# Fitting a nanobody to a Paenibacillus FeS cluster biogenesis protein

How does a binder cover an oily patch when polar and charged groups lie all around it? That is the problem on this FeS cluster biogenesis domain-containing protein from Paenibacillus. Its loops present a phenylalanine and nearby histidines, while the neighboring strands carry lysine and arginine. Burying oily groups is usually favorable, but polar groups that lose their water need new partners.

The target: MRVEFDSMAKERLEKALNGQPGYFKLITENEGCATGGIFNILLLSEAGATDKPLDSEAFSFLVDAQQEIYFEQTLRLKGHPTFPSFRLSSDSMLYSDHVIIKDRRENLNKAV

The starting nanobody: QVQLQESGGGLVQAGGSLRLSCAASGRTSSIAIIGWFRQAPGKEREFVAAIIWSGGSTYDADSVKGRFAISRDNAKNTVYLQMNSLKPEDTAVYYCAAMLKPKSPNSDDVEVYWGQGTQVTVSS

The predicted pose of the binder on its target:
């Protein structure tokens, strides 16, 4: 499974990293419907035990092995010119036009 | 076509609060995301907060996290920005913006509509 990016998406992914290492995990929260779900990107410090790497030209992208079946083989992530969000699609389907990054790194550094 | 009208701006002392409103009209059923941007004198326009129309998920800029809250009135096509603990650095023109849903999976159309803006001035 592969993910491709436009230039706007690359800029936003780099900005989200903010000079720190991280893994972008593609997730879906399908509330009992396989054709409709909430899609987001988690920014994580580490890959989980069931996470699989995606083939990507840049960045470390992951998907949970059990969620891989919801996606086609080649994914495209496009940045919106205005809102800090992404369009996630394949050649034949639009998964979401409002994917956001949720940074979950450094959960233990709240006291600093 | 979507029309957006902001209200609720004004002058407030540091530490104070304001609530901005954005009333949407026209093709409002086509809205995917609606939210707020701001532009201070001599600076580029920056993202503040947004709400995803379906499901109501919200997200905001780090600079306002924990101080500002975006919400939607389910009975009206109105979005609110509650601004608390205001600082002089929050002084700007605040713009409402709405992004429409694409017509098809492969559509490159991105329709964004803007309001006229409302001035917020925070004095020390």
């Amino acid at each position: 499974m592969r993910v491709e990016f436009d230039s706007m998406a690359k800029e936003r992914l780099e900005k989200a990293l903010n000079g720190q290492p991280g893994y972008f995990k593609l997730i879906t929260e399908n509330e009992g419907c396989a054709t409709g779900g909430i899609f987001n990107i988690l920014l994580l410090s580490e890959a989980g035990a069931t996470d699989k790497p995606l083939d990507s030209e840049a960045f470390s992208f992951l998907v949970d092995a059990q969620q891989e079946i919801y996606f086609e083989q080649t994914l495209r992530l496009k940045g919106h010119p205005t809102f800090p969000s992404f369009r996630l699609s394949s050649d034949s389907m639009l998964y979401s036009d409002h994917v956001i990054i949720k940074d979950r790194r450094e959960n233990l550094n709240k006291a600093v | 076509q979507v029309q957006l009208q902001e209200s609720g701006g004004g002058l407030v002392q540091a530490g104070g609060s304001l609530r901005l409103s954005c009333a949407a009209s026209g093709r409002t059923s086509s809205i995917a995301i609606i939210g707020w941007f701001r532009q201070a004198p001599g600076k580029e326009r920056e993202f503040v907060a947004a709400i995803i129309w379906s499901g109501g998920s919200t997200y905001d800029a780090d600079s306002v996290k924990g101080r500002f809250a975006i919400s939607r009135d389910n009975a009206k096509n109105t979005v609110y920005l509650q601004m608390n603990s205001l600082k002089p650095e929050d002084t700007a023109v605040y713009y409402c913006a709405a992004m429409l849903k694409p017509k098809s999976p492969n559509s490159d159309d991105v329709e964004v509509y803007w309001g006229q803006g409302t001035q917020v001035t925070v004095s020390s």

All structures and outcomes here are computed, not measured. Residues are numbered sequentially along each chain, not by an antibody scheme. Each trial edits the working design, the best nanobody so far, in its binding loops: CDR1, CDR2 and CDR3.

## 1. What happens on changing asparagine 106 to aspartate?

In CDR3, Asn106 hydrogen-bonds to the backbone of the target's Asp91. The edit is predicted to be harmless but no gain, so it is not kept. Asp106 finds no steady partner, which suggests that the original bond contributes little.

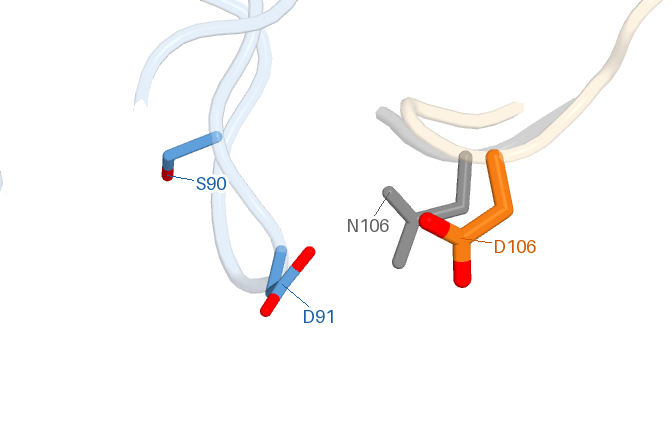
Asparagine 106 to aspartate, with the old side chain in gray, the new one in orange and the target's Ser90 and Asp91 in blue. The close-ups each come from a single predicted structure, whose polar contacts are dashed; some don't hold up in repeat predictions, and the text doesn't count them.

## 2. How does methionine 99 to aspartate fare?

Met99, in CDR3, rests against the target's His80 and Phe83. The edit comes out ahead in the prediction and enters the working design. Asp99 keeps those neighbors and hydrogen-bonds to the target's His80 and His98. A carboxylate probably suits this spot because it offers the histidine rings a much better polar partner than methionine can.

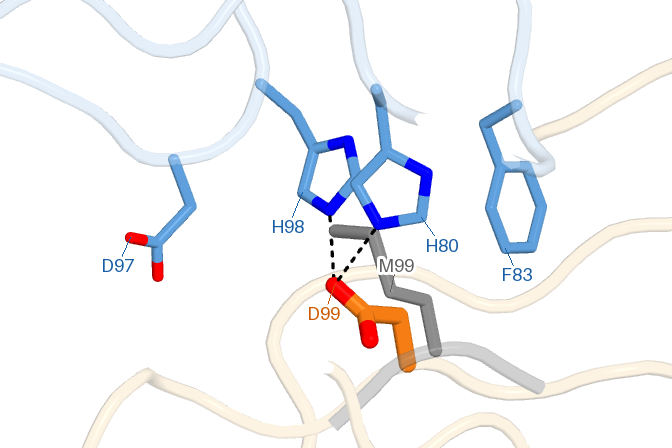
Methionine 99 to aspartate, with the target's His80, Phe83, Asp97 and His98.

## 3. What does isoleucine 52 to histidine do?

Ile52, in CDR2, lies against the target's His98. The prediction is about level, and isoleucine stays. His52 hydrogen-bonds to the backbone of that same residue, apparently an even trade for the nonpolar contact.

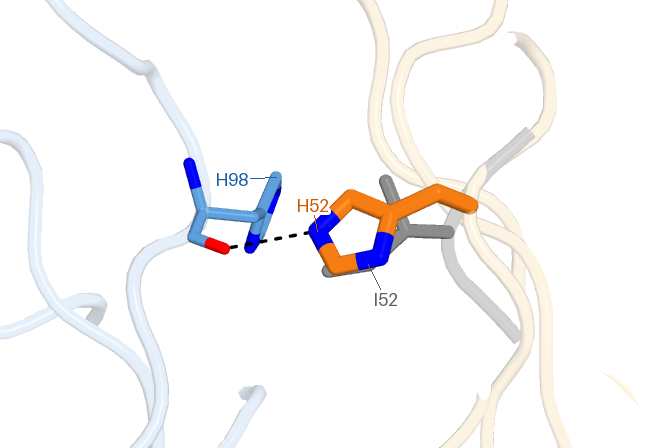
Isoleucine 52 to histidine, beside the target's His98.

## 4. What about aspartate 108 to glutamate?

Asp108, in CDR3, forms a salt bridge with the target's Lys78. The edit is predicted to be tolerated, leaving the working design unchanged. Glu108 makes the same bridge, so the pairing seems able to absorb an extra carbon.

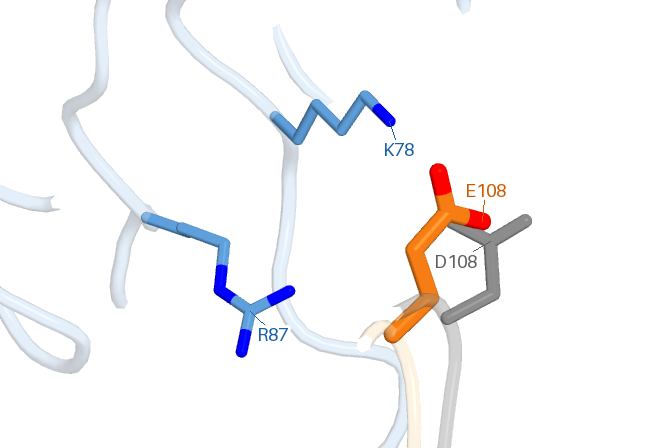
Aspartate 108 to glutamate, with the target's Lys78 and Arg87.

## 5. How do isoleucine 33 to alanine and asparagine 106 to aspartate fare together?

Ile33, in CDR1, contacts the target's Phe83 and His98, while Asn106 now only grazes the target's Ser90 and Asp91. The pair is predicted to be advantageous, and both edits carry forward.

Ala33 keeps the His98 contact but withdraws from Phe83, and the binder's Tyr59 gains a hydrogen bond to His98. Asp106 forms salt bridges with the target's Arg76 and Lys78, despite the like charge of Asp91 nearby. This aspartate made no difference in the starting design, so the smaller residue at 33, perhaps together with Asp99, may let the nanobody settle differently.

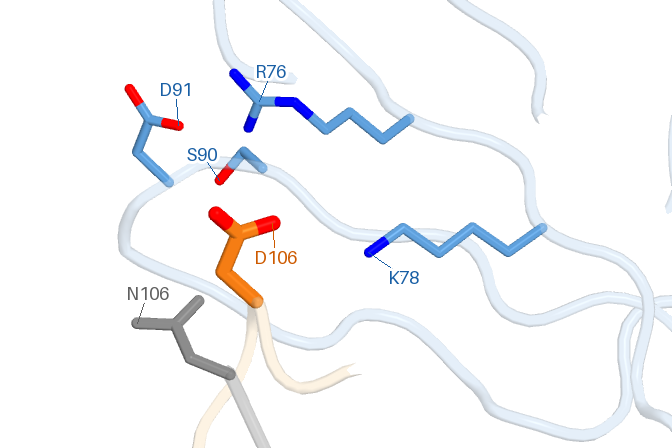
Asparagine 106 to aspartate, with the target's Arg76, Lys78, Ser90 and Asp91.

## 6. What follows from alanine 33 to leucine?

Ala33 touches the target's His98. Leucine comes out behind in the prediction and is dropped. It reaches the target's Phe83, but the binder's Tyr59 loses its hydrogen bond to His98. Bulk here probably disturbs the surrounding fit, even as it adds contact of its own.

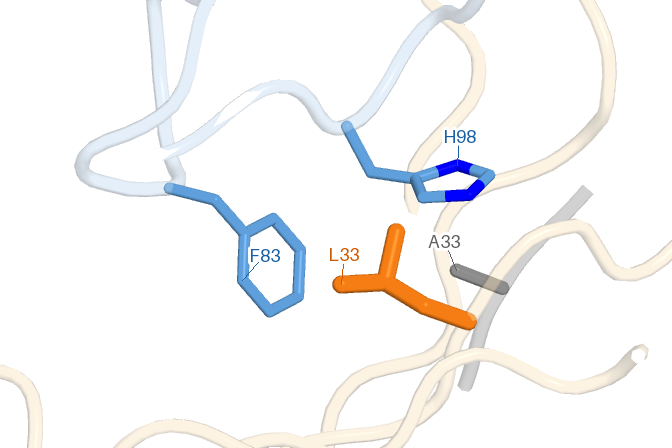
Alanine 33 to leucine, with the target's Phe83 and His98.

## 7. What do aspartate 106 to glutamate and aspartate 109 to glycine do?

Asp106 pairs with the target's Arg76 and Lys78, and the backbone of Asp109, also in CDR3, bonds to the target's Arg87. Together the edits are predicted to be harmless, with no gain, and neither is kept.

Gly109 preserves the backbone bond, which needs no side chain. Glu106 loses the salt bridges and merely brushes the target's Asp91. Either those bridges are worth little or something compensates, such as a new contact between the binder's Val110 and the target's His80.

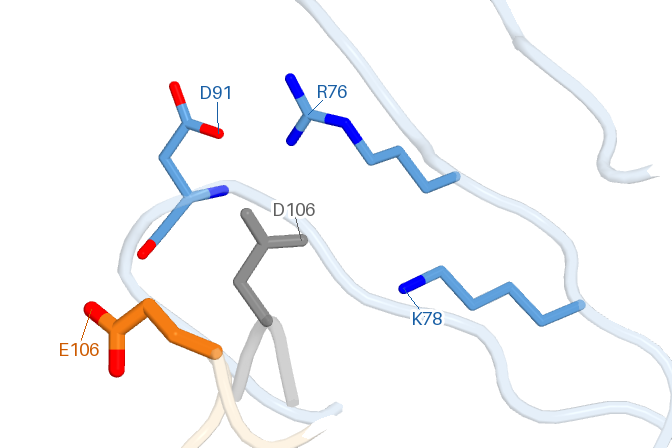
Aspartate 106 to glutamate, with the target's Arg76, Lys78 and Asp91.

## 8. What comes of glycine 55 to tyrosine with lysine 101 to proline?

Gly55, in CDR2, has no steady partner, and Lys101, in CDR3, only skims the target's Asp97. The combination is predicted to be helpful and joins the working design.

Tyr55 lies against the target's Gly37 and Ile38 and hydrogen-bonds to the Gly37 backbone. Pro101 makes little contact, while the binder's Asp106 gains a hydrogen bond to the target's Ser89. Tyrosine widens the interface and proline may stiffen CDR3, but their contributions cannot be separated.

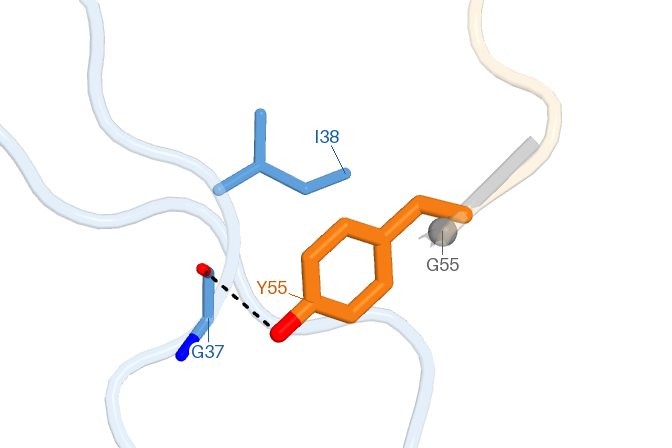
Glycine 55 to tyrosine, with the target's Gly37 and Ile38.

## 9. How about tyrosine 55 to leucine and tyrosine 59 to aspartate?

Tyr55 covers the target's Gly37 and Ile38. Tyr59, also in CDR2, rests on the target's Pro84 and Ile100 and bonds to its His98. The pair is predicted to be damaging, so both tyrosines stay.

Leu55 retains only Ile38, and Asp59 only Ile100. Neither replacement combines a broad ring with a hydroxyl, a likely reason for the loss, though either edit could be mainly responsible.

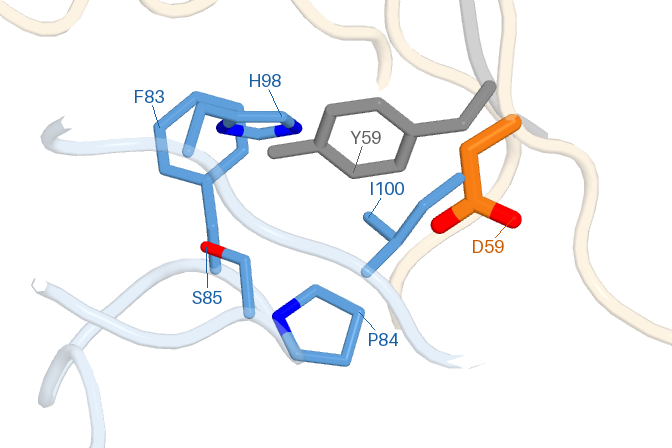
Tyrosine 59 to aspartate, with the target's Phe83, Pro84, Ser85, His98 and Ile100.

## 10. What happens with serine 107 to arginine and valine 112 to alanine?

In CDR3, the Ser107 backbone bonds to the target's Arg87, and Val112 touches the target's Thr82. This variant comes out behind in the prediction and is set aside.

Arg107 loses the bond and brings its positive charge near Arg87, while other CDR3 contacts slip. Ala112 still reaches Thr82. Repulsion is a plausible cause, although the smaller side chain at 112 may also cost something.

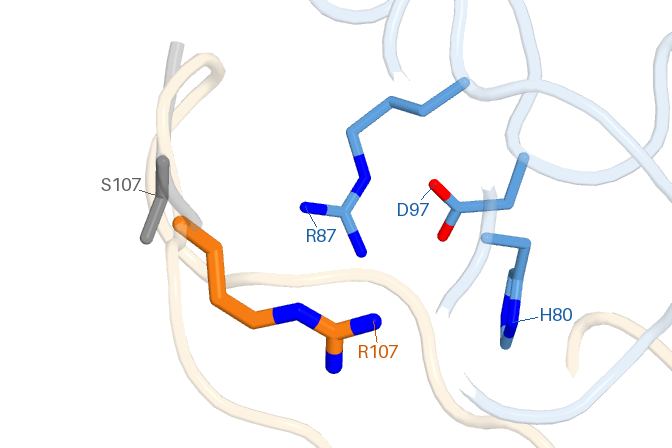
Serine 107 to arginine, with the target's His80, Arg87 and Asp97.

## 11. Where do aspartate 99 to glutamate and proline 105 to serine lead?

Asp99 bonds to the target's His80 and His98. Pro105, in CDR3, nestles against the target's Ser92, Met93 and Leu94, with a backbone bond to its Ser89. The pair is predicted to be harmful and is discarded.

Glu99 keeps the histidine bonds, but Ser105 holds only Leu94, and the binder's Asp106 loses its salt bridges. The contacts point toward the missing proline ring, without ruling out strain from the longer acid.

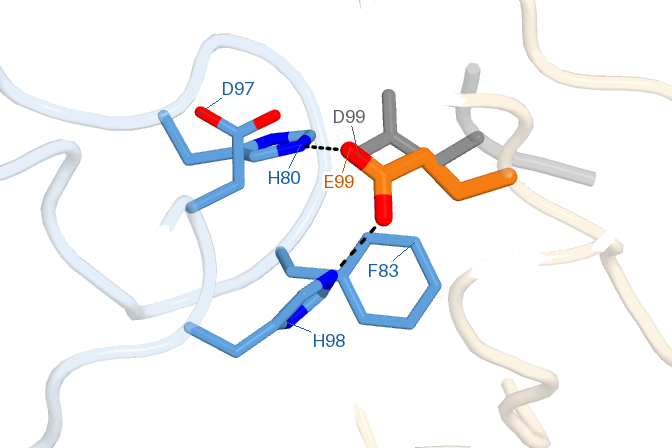
Aspartate 99 to glutamate, with the target's His80, Phe83, Asp97 and His98.

## 12. What is the effect of alanine 33 to valine plus proline 101 to arginine?

Ala33 meets the target's His98, and Pro101 lightly brushes the target's Leu94 and Asp97. The prediction puts this variant behind the working design, which stands.

Val33 adds contact with the target's Phe83, Arg101 finds no steady partner, and the binder's Asp106 loses its links to the target's Lys78 and Ser89. Crowding at 33, a looser CDR3 or both could be responsible.

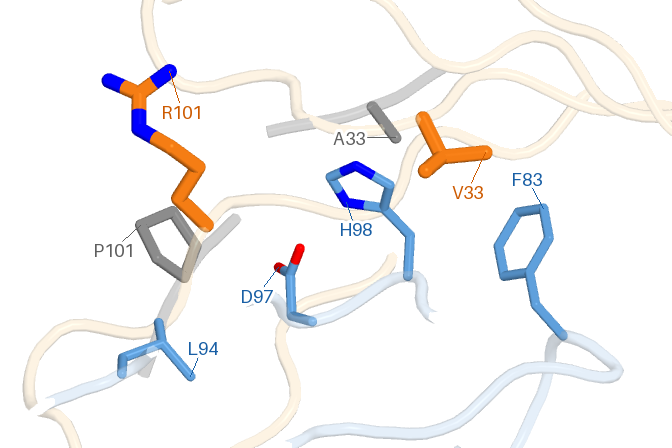
Alanine 33 to valine and proline 101 to arginine, with the target's Phe83, Leu94, Asp97 and His98.

## 13. How do alanine 97 to valine and proline 102 to leucine fare?

In CDR3, Ala97 just reaches the target's Phe83, and Pro102 sits against the target's Arg87 and Leu94. Together the edits are predicted to be damaging, and neither carries forward.

Val97 makes fuller contact with Phe83, but Leu102 loses Leu94, and the binder's Asp106 again parts from the target's Lys78 and Ser89. Added bulk or the loss of proline may shift the loop.

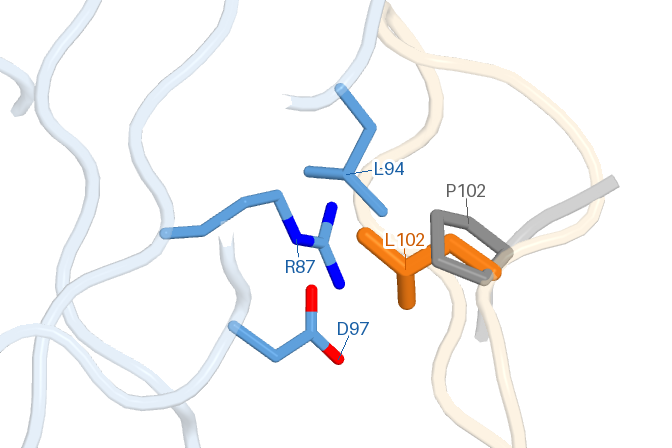
Proline 102 to leucine, with the target's Arg87, Leu94 and Asp97.

## 14. What about alanine 97 to leucine with proline 102 to lysine?

Again, Ala97 starts at the edge of the target's Phe83, and Pro102 against the target's Arg87 and Leu94. The pair comes out behind in the prediction and is not kept.

Leu97 presses on Phe83, while Lys102 keeps proline's neighbors but puts a positive charge beside Arg87. Repulsion may contribute, yet the binder's Asp106 loses the same contacts as in trial 13, suggesting a shared problem of loop shape.

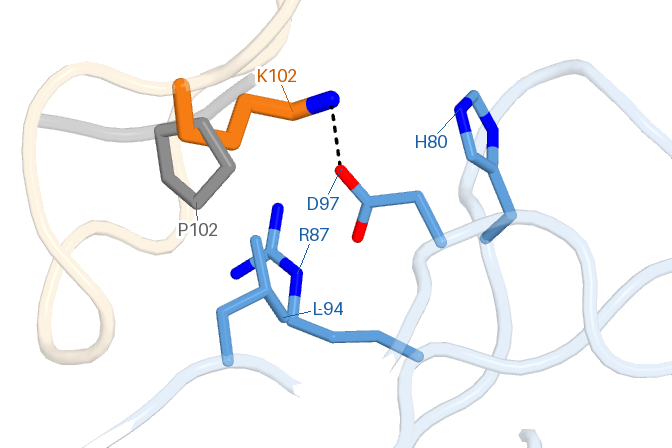
Proline 102 to lysine, with the target's His80, Arg87, Leu94 and Asp97.

## 15. What do alanine 33 to glutamine and tyrosine 59 to valine do?

Ala33 touches the target's His98, and Tyr59 bonds to it while covering the target's Pro84 and Ile100. This variant comes out far behind in the prediction and is dropped.

Gln33 contacts the target's Phe83 and bonds to its Ser85, while Val59 keeps only Ile100. Both positions lose His98, as does the binder's Asp99. Disruption around that histidine probably outweighs the new bond.

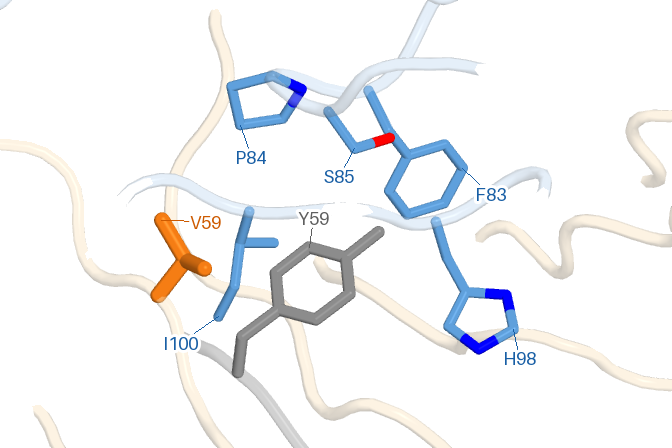
Tyrosine 59 to valine, with the target's Phe83, Pro84, Ser85, His98 and Ile100.

## 16. What follows from aspartate 99 to serine and serine 107 to glycine?

Asp99 engages the target's His80 and His98, and the Ser107 backbone bonds to the target's Arg87. The combination is predicted to be harmful, so the working design holds.

Those hydrogen bonds survive, but Ser99 fits less closely against His80, and the binder's Asp109 loses its backbone bond to Arg87. Neutral serine may be a poorer histidine partner, or glycine may make the loop too flexible.

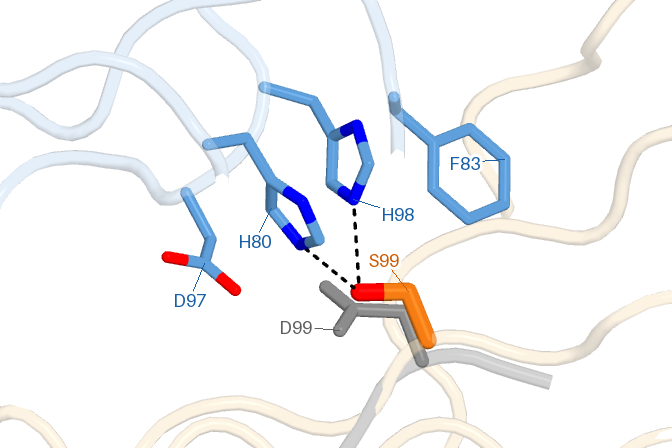
Aspartate 99 to serine, with the target's His80, Phe83, Asp97 and His98.

## 17. What comes of isoleucine 52 to threonine with aspartate 108 to glutamate?

Ile52 leans on the target's His98, and Asp108 pairs with the target's Lys78. The edits are predicted to be tolerated, with no advantage, and are not adopted. Thr52 maintains the histidine contact, while Glu108 only grazes Lys78 and the target's Arg87, hinting that this salt bridge is dispensable.

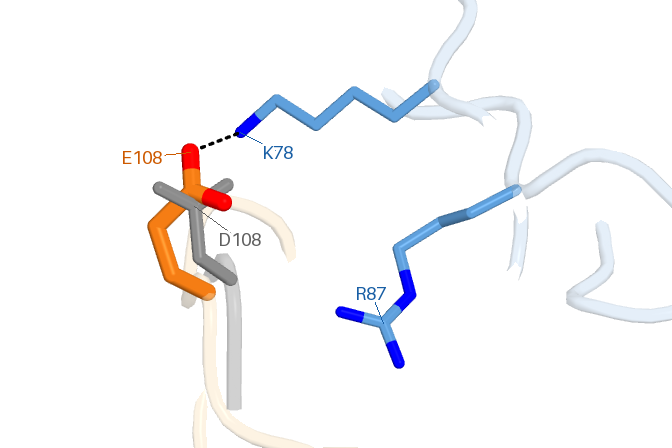
Aspartate 108 to glutamate, with the target's Lys78 and Arg87.

## What this target wants from a binder

The best design is the one from trial 8, which comes out far ahead of the start in the prediction and has a confidently modelled interface. It carries isoleucine 33 to alanine, glycine 55 to tyrosine, methionine 99 to aspartate, lysine 101 to proline and asparagine 106 to aspartate.

Its sequence: QVQLQESGGGLVQAGGSLRLSCAASGRTSSIAAIGWFRQAPGKEREFVAAIIWSYGSTYDADSVKGRFAISRDNAKNTVYLQMNSLKPEDTAVYYCAADLPPKSPDSDDVEVYWGQGTQVTVSS

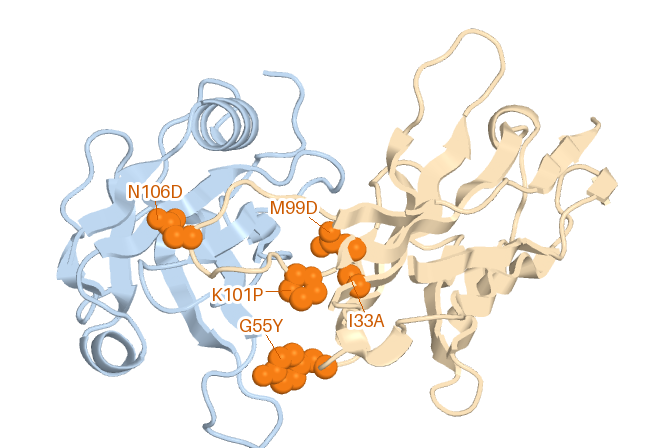
The final complex, with the target in pale blue, the binder in pale orange and side chains that differ from the start as orange spheres.

The predictions favor polar partners for the target's His80 and His98: aspartate at binder position 99, the only gain isolated by a single edit, supported by tyrosine at 59 and a small alanine at 33. Alongside them, the binder's Phe37, Phe47, Ala50 and Trp114, none of them varied here, cover the target's Thr82 to Pro84. Tyrosine at 55, favored together with proline at 101, extends the interface to the target's Gly37 and Ile38.

In CDR3, the favored design keeps alanine at 97, prolines at 102 and 105, and backbone bonds from 107 and 109 to the target's Arg87. Aspartates at 106 and 108 meet the target's basic patch of Arg76 and Lys78, although variants lacking one or the other's salt bridges come out level. Position 52 accepts isoleucine, histidine or threonine.

The predictions argue against bulk at binder position 33. On the less certain evidence of paired edits, they also discourage enlarging 97, replacing the CDR2 tyrosines or CDR3 prolines, and placing positive charge near the target's Arg87.